A tyrosine sits on a helix in the middle of this binding site, with nonpolar side chains nearby and charged residues farther out. It belongs to the target, a nucleoside triphosphate pyrophosphohydrolase from Bifidobacterium. All structures and outcomes here are computed predictions of the interface, not measurements.

Target: MRHIIEAAGGIVYRMTSSVSAPKVPGSPGEAIPTDGTPDDGTLGGGPRIDDLEVCLVHRPRYDDWSWPKGKLEPNESHRHAAAREIEEETGRAVRLGARLGETEYPLDAEGHKGKKAHGVGGDIKHVMYWMAQLLDDSQISRRSAAFGPVLTADPHEIDERRWLPVRAARKLLSHSQDRDILDAFVDRIEESAGAATLILVRHAKAEPRKQWRGTDGDRPITPKGASAAYGLVRELSCFSPSRLVSSPWLRCIQTLEPYAFHTRIPLTTAEELTEDAFADDPDRSWNRVLQEMDDCVSRQSTTAICMHRPVIGAMFRHLRPLCASRTQASLLVESSPFMPTGTALVLSLTAGPDGPSIIDVQKVVPLVH

Starting minibinder, 79 residues: MSARERFYRNYREMDRTLREAERLYREIKRLERSGEDEEEIESLIEQLGQLVRRAENSDNPLLKNAAGYVRPYYDEFRR

The predicted pose of the binder on its target:
Amino acid sequence: MRHIIEAAGGIVYRMTSSVSAPKVPGSPGEAIPTDGTPDDGTLGGGPRIDDLEVCLVHRPRYDDWSWPKGKLEPNESHRHAAAREIEEETGRAVRLGARLGETEYPLDAEGHKGKKAHGVGGDIKHVMYWMAQLLDDSQISRRSAAFGPVLTADPHEIDERRWLPVRAARKLLSHSQDRDILDAFVDRIEESAGAATLILVRHAKAEPRKQWRGTDGDRPITPKGASAAYGLVRELSCFSPSRLVSSPWLRCIQTLEPYAFHTRIPLTTAEELTEDAFADDPDRSWNRVLQEMDDCVSRQSTTAICMHRPVIGAMFRHLRPLCASRTQASLLVESSPFMPTGTALVLSLTAGPDGPSIIDVQKVVPLVH
Amino acid sequence: MSARERFYRNYREMDRTLREAERLYREIKRLERSGEDEEEIESLIEQLGQLVRRAENSDNPLLKNAAGYVRPYYDEFRR
């Protein structure tokens, strides 16, 4: 039986220094963008391709240039492996954005330029790719306990890194599949993709109502729910949310609170996300979610927001028309329960003519056993 | 102690235990990559195994339920 070897990686990018040229003298207090994180408002929703550098790595074993990537570790998602392998191989901590695509090839074709190796029945390597932005020191400090430690790549595996403009990177890449991933990255940048992200979280499994003696707002998550909330810490850290919003009911708070604890980011409650407030005025619930989306786009930031099944269902109805494709819209399913407890949907956002647009949808299920 | 306080005490124990298991796993991997100290590697693997078994046998329902999260770390070295 053929085995699939799972791997993940990505394209990490930064702004060139020429984009941050200072203003005319006498303009005090201007913040200058630093490292490919578009947060100054001049880039609208993402950078231009000509203003970017991407990072390639050299593997001495194969004498090739490729994207940073590596095999999943035990109990690790592709998302976590992508962010970890990018950091291990480039030396730069990142947060993930939109997906770029996937490649598959026979393992015995590894490192071969041009033609595939002959033979059938060998192991298959499957690689998933993300675009990724650099974190600044403050972001690294906040998320490090949630993400976990990262080892430096062995020099026998990776011995050189280069930051290059996209055109030069295309010429240096050794493999056609890596150029295909670069083409997907260019498409994302032309869609104005950046790091603006909203993560919708359905609270983890709660104690059954009929076994709970307290008020419904105080009904806590179960041991299974707690395992899911724990697993979400690493998954959320891949996107580095800087803002955490929750319904004030305990089961929602407990789902995001582990991430809040490890990152020291405060958990903000929003009454309009409770089931009661939603039943009373569903437009207020949507307006809050839309406000959080607009803020993500304007700041090029990530927010995680935790709410209840019926609220999620209504939000999906509002969110589907904002999706750039019918394939993405179909992941916002129309029927209850909409998504499992303790799971998340990651929405990559950009500015559209009538408000935020959704250019990628990713399902996140925490690894629990 | 209230049920809410008991829950958070149990959660903190689970969190510490799972994170220690991961720390041990990462340290073993680091030592294997450097090619050093077989004795230290074996000691750390034994510590990891004890910690996983403690989680699997815990009276803490959160930790016991989560033990499957860390079992693969140990199994990598003992399968």

That tyrosine is the target's Y230, and the binder approaches it with helices 1 and 3. Mutations always refer to the binder, and each round builds on the best design so far.

## Round 1: Y25K + R26P + R33Q + P72L

On helix 1, Y25 rests on the target's P74. R26 pairs with target E73 and touches P149, near the like charges of R84 and R234, while R33 reaches target L151 and the T152 backbone. P72, on helix 3, grazes P74.

Predicted binding weakens sharply, and no reliable pose emerges. A mid-helix proline is a plausible culprit, though the mutations cannot be separated.

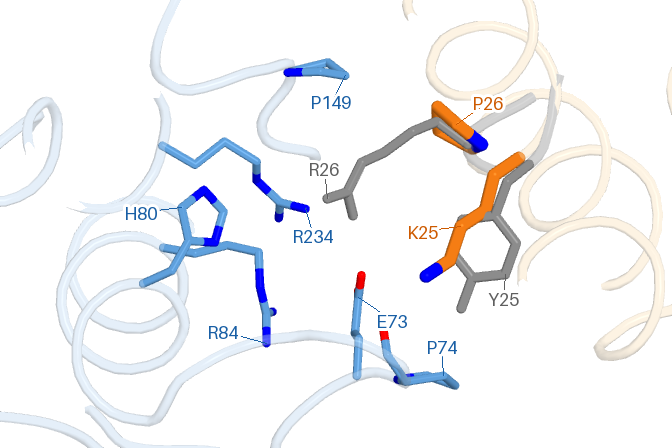
R26P and Y25K near target E73, P74 and R84, with old side chains gray, new ones orange and target residues blue. The close-ups each come from a single predicted structure, whose polar contacts are dashed; the text counts only contacts that most of the models share.

## Round 2: D15N + R33Q + L62Q + Y73F

The binder's D15 and Y73 hydrogen-bond to target H262 and R234, respectively. L62 lies against target P223 and A226, and R33 holds the loop at L151 and T152.

This is a much poorer predicted binder. N15 and Q62 keep their partners, but Q33 lets go of L151 and T152, and F73 trades its hydrogen bond for contact with target P74. Either loss could contribute.

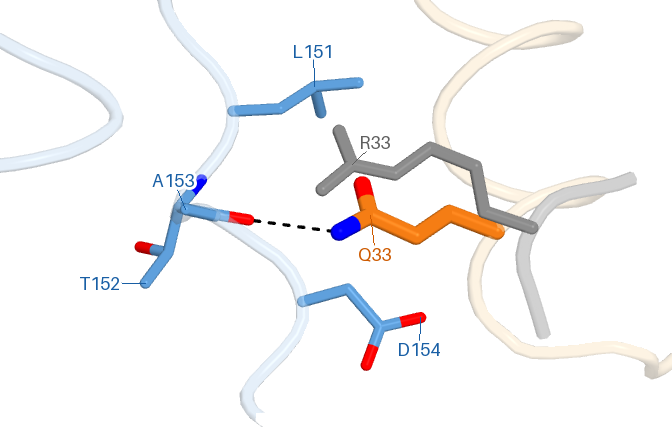
R33Q beside target L151, T152 and D154.

## Round 3: Y8L + L18E + P61I + A66V

Y8 hydrogen-bonds to the target's Q254 and E257, and L18 leans on Y230. On helix 3, P61 and A66 only brush target P223 and S227.

The design ranks far worse and has no dependable placement. Losing a hydroxyl and putting a charge against the central ring may both be costly.

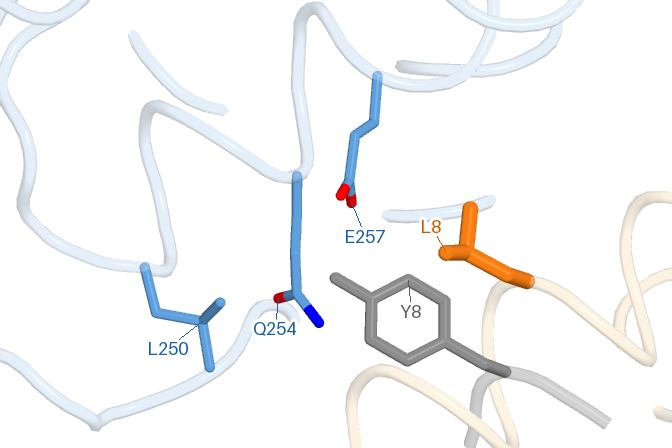
Y8L with target L250, Q254 and E257.

## Round 4: N65Q

N65, on helix 3, touches the target's P223 and hydrogen-bonds to S227.

The ranking is essentially unchanged, so N65 stays. The longer glutamine keeps P223, adds K224 and bonds to the H369 backbone instead, apparently an even trade.

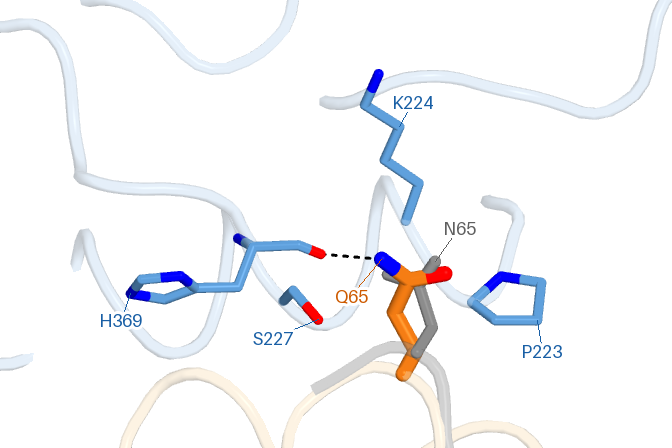
N65Q among target P223, K224, S227 and H369.

## Round 5: F7W + Y11R + E22I + Y25F

Along helix 1, F7 meets the target's I221 and Q254, Y11 covers A226 and P258, E22 forms a salt bridge with R234, and Y25 sits on P74.

The modelled interaction gets much weaker, with no trustworthy pose. Arginine on a nonpolar patch and the loss of an ion pair are both suspects.

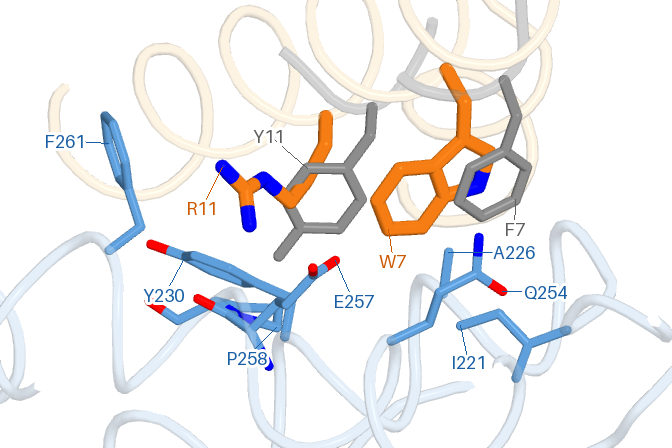
F7W and Y11R near target I221, A226, Q254 and P258.

## Round 6: M14A

M14, on helix 1, lies against the target's Y230.

This single mutation is predicted to weaken binding greatly. Alanine hardly reaches the ring. The binder's Y11 moves from target A226 to Y230, and N65 loses P223 and S227. Methionine's length probably fills space that keeps these neighbours seated.

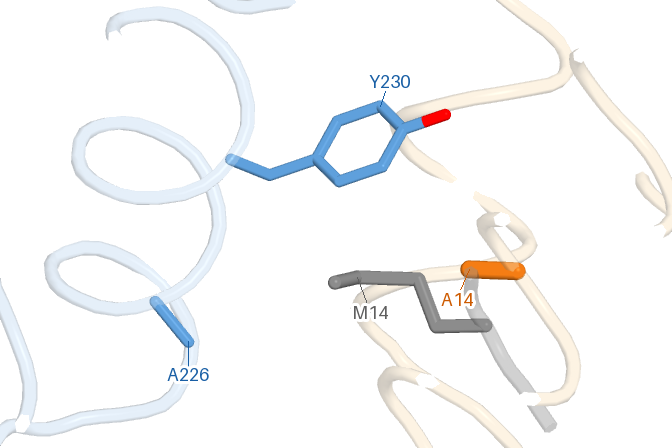
M14A next to target A226 and Y230.

## Round 7: A66K

A66, on helix 3, makes only glancing contact with the target's S227.

The variant is inferior by the score. Lysine hydrogen-bonds to target S227 and the L367 backbone and touches Y230, but the binder's N65 and R33 lose their bonds to S227 and T152. Crowding, or a partly buried charge, may outweigh the new contacts.

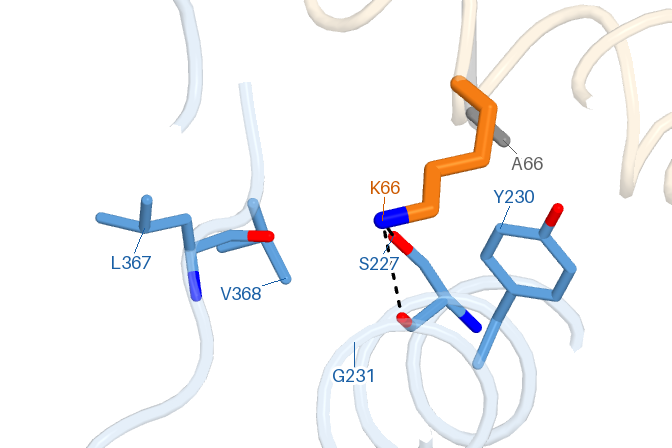
A66K among target S227, Y230 and L367.

## Round 8: F7R + L18F + E22K + R30F

F7 contacts the target's I221 and Q254, L18 meets Y230, E22 pairs with R234, and R30 lies along L151.

The result ranks far worse, and the model cannot place it with confidence. Lysine at 22 would face the positive R234, one possible cause among several.

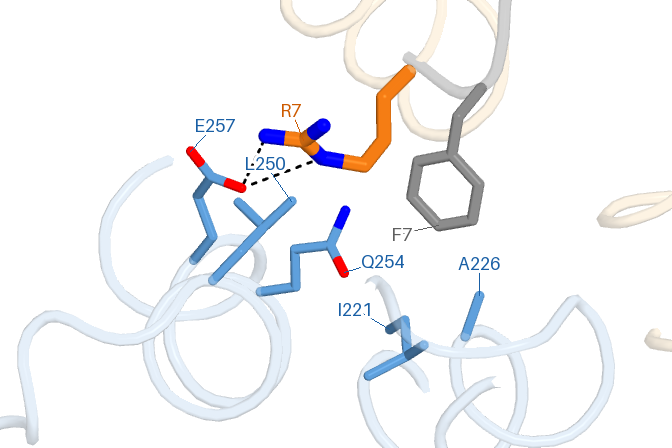
F7R near target I221, A226 and Q254.

## Round 9: R26W

R26 has mixed surroundings: a salt bridge to the target's E73 and contact with P149, but the positive R84 and R234 close by.

Tryptophan is predicted to strengthen binding greatly, and this becomes the best design so far. Its ring lies against target E73, R84, P149 and L151, while E73 finds new partners in the binder's Y25 and K29. A broad, neutral ring likely fills the space while removing the repulsion.

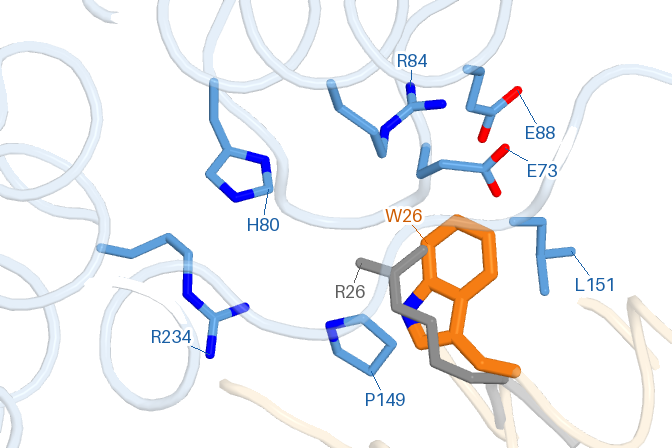
R26W among target E73, R84, P149 and L151.

## Round 10: P72N

In the design carrying W26, P72 on helix 3 touches the target's N75.

The modelled interaction gets stronger, and N72 is carried forward. It hydrogen-bonds to target N75 and H369, while the binder's Y69 shifts from S227 and G231 toward N75. Asparagine offers polar groups that proline lacks, and it may also ease strain in the helix.

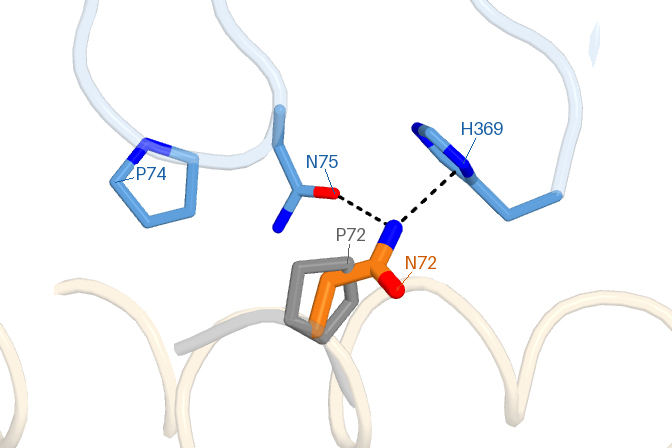
P72N beside target P74, N75 and H369.

## Round 11: E22Y

E22 now touches the target's P149 as well as pairing with R234.

The mutant is a far poorer predicted binder. Tyrosine contacts target G148, P149 and R234, but the salt bridge is gone, as is one between the binder's R33 and target E88. Extra packing seems a poor substitute for a negative charge here.

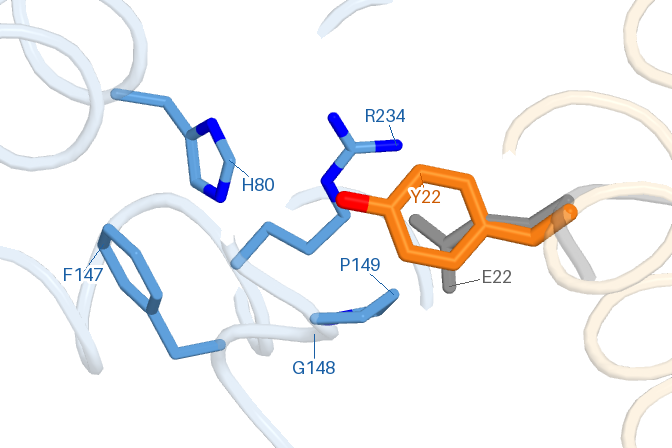
E22Y with target G148, P149 and R234.

## Round 12: R4N + Y11I + E22Q + E76K

R4 touches the target's L250, Y11 covers A226 and P258, and E22 pairs with R234. E76, on helix 3, rests on target P74.

Predicted binding falls steeply, and the pose shifts. I11 slides toward target E257 and F261, Q22 loses the salt bridge, and the binder's R19 leaves A145 and H262. New bonds from N4 to target Q254 and from K76 to E73 do not compensate. Every replacement of E22 has come in a much poorer design, though only tyrosine was tested alone.

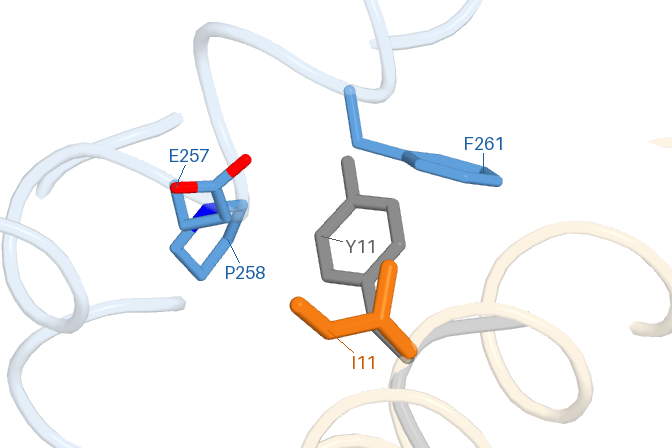
Y11I near target E257, P258 and F261, with the old binder laid onto the new pose.

## Round 13: F7W + D37G + N65Q + Y69F

F7 contacts the target's I221, A226 and Q254, while D37, in a loop, has no steady partner. N65 meets target P223 and S227, and Y69 lies among N75, Y230 and H369.

The combination is superior by the score, and all its mutations are kept. W7 adds a hydrogen bond to the target's I221 backbone, Q65 reaches K224 and the H369 backbone, and F69 adds L367 to its packing. G37 still has no stable contact.

None can take the credit alone. N65Q was neutral by itself, and F7W also appeared in the much poorer design of round 5, so context matters.

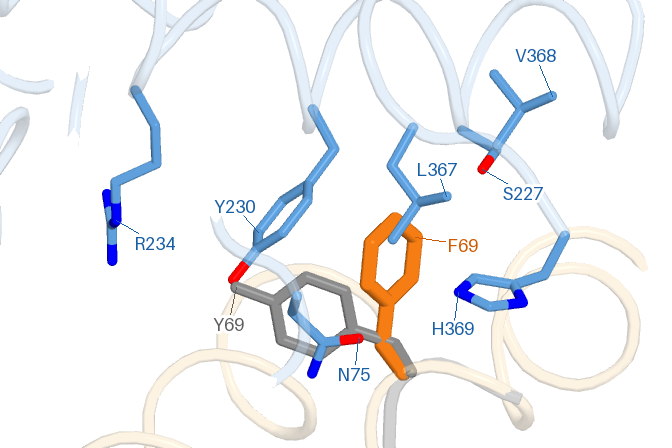
Y69F among target N75, Y230, L367 and H369.

## Round 14: W26D + R33Q + Q65Y + E76Q

W26 nestles among the target's E73, R84, P149 and L151, and R33 holds E88, L151 and T152. Q65 reaches target P223, K224 and H369, and E76 touches P74.

The design ranks far worse and adopts a different pose. D26 has no lasting contact, Q33 and Q76 end up by target Q211 and W212, and Y65 lands among Y230, E257, P258 and F261. Removing both W26 and R33 plausibly releases that end of helix 1.

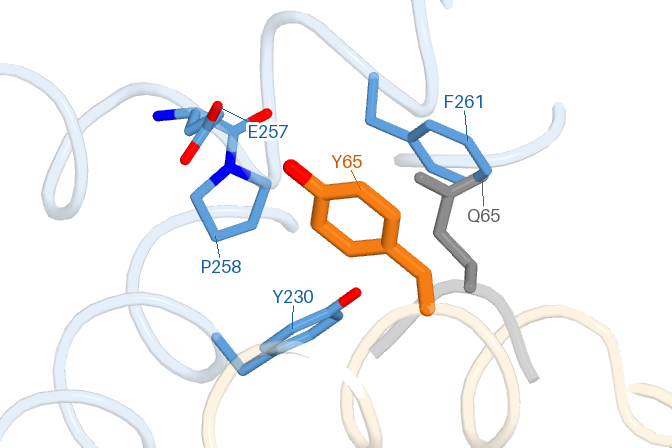
Q65Y near target Y230, E257, P258 and F261, with the old binder laid onto the new pose.

## Round 15: Y25F

Y25 sits on the target's P74 and hydrogen-bonds to E73.

Predicted binding holds about level, and tyrosine stays. Phenylalanine touches both target residues, suggesting that the hydroxyl adds little.

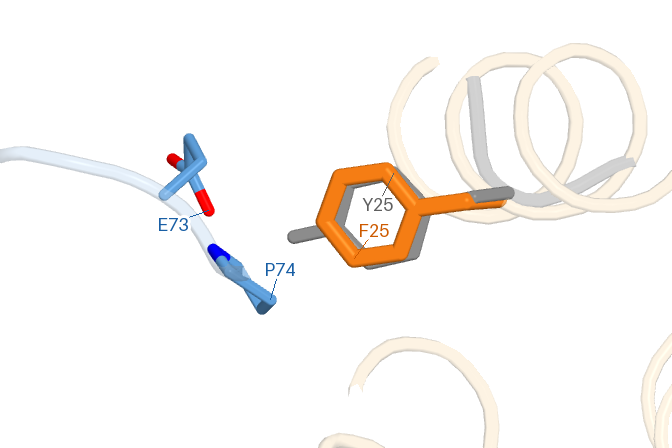
Y25F beside target E73 and P74.

## What this target wants

The best design overall comes from round 13 and carries F7W + R26W + D37G + N65Q + Y69F + P72N. It ranks far better than the start, and its interface is predicted with confidence.

Final design: MSARERWYRNYREMDRTLREAERLYWEIKRLERSGEGEEEIESLIEQLGQLVRRAENSDNPLLKQAAGFVRNYYDEFRR

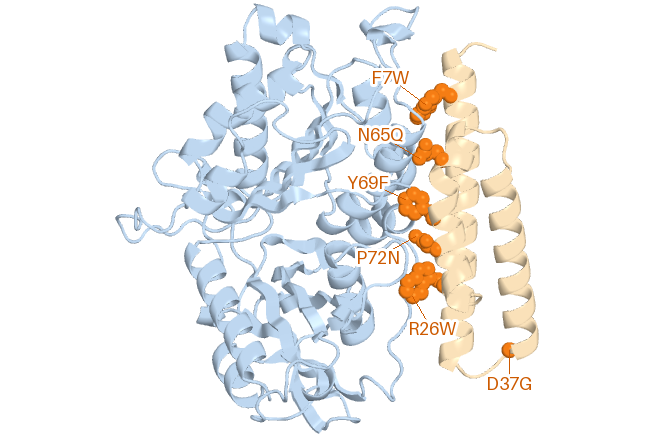
The final complex, with the target pale blue, the binder pale orange and side chains that differ from the start as orange spheres.

The predictions most clearly favor a large neutral ring at binder position 26, beside target R84, P149 and L151, and an acid at 22, opposite R234. They also favor a long nonpolar side chain at 14, against Y230, and asparagine over proline at 72, facing N75.

With less direct evidence, they favor aromatics at binder positions 7, 11 and 69, tyrosine at 8 near target E257, leucine at 18 on Y230, and arginine at 33 by E88 and T152. Position 25 accepts tyrosine or phenylalanine, and 65 accepts asparagine or glutamine.

The predictions argue against shrinking M14, putting lysine at 66, restoring arginine at 26 or giving up the charge at 22. As A66K and E22Y suggest, new contacts can cost more than they bring when existing polar partnerships are lost.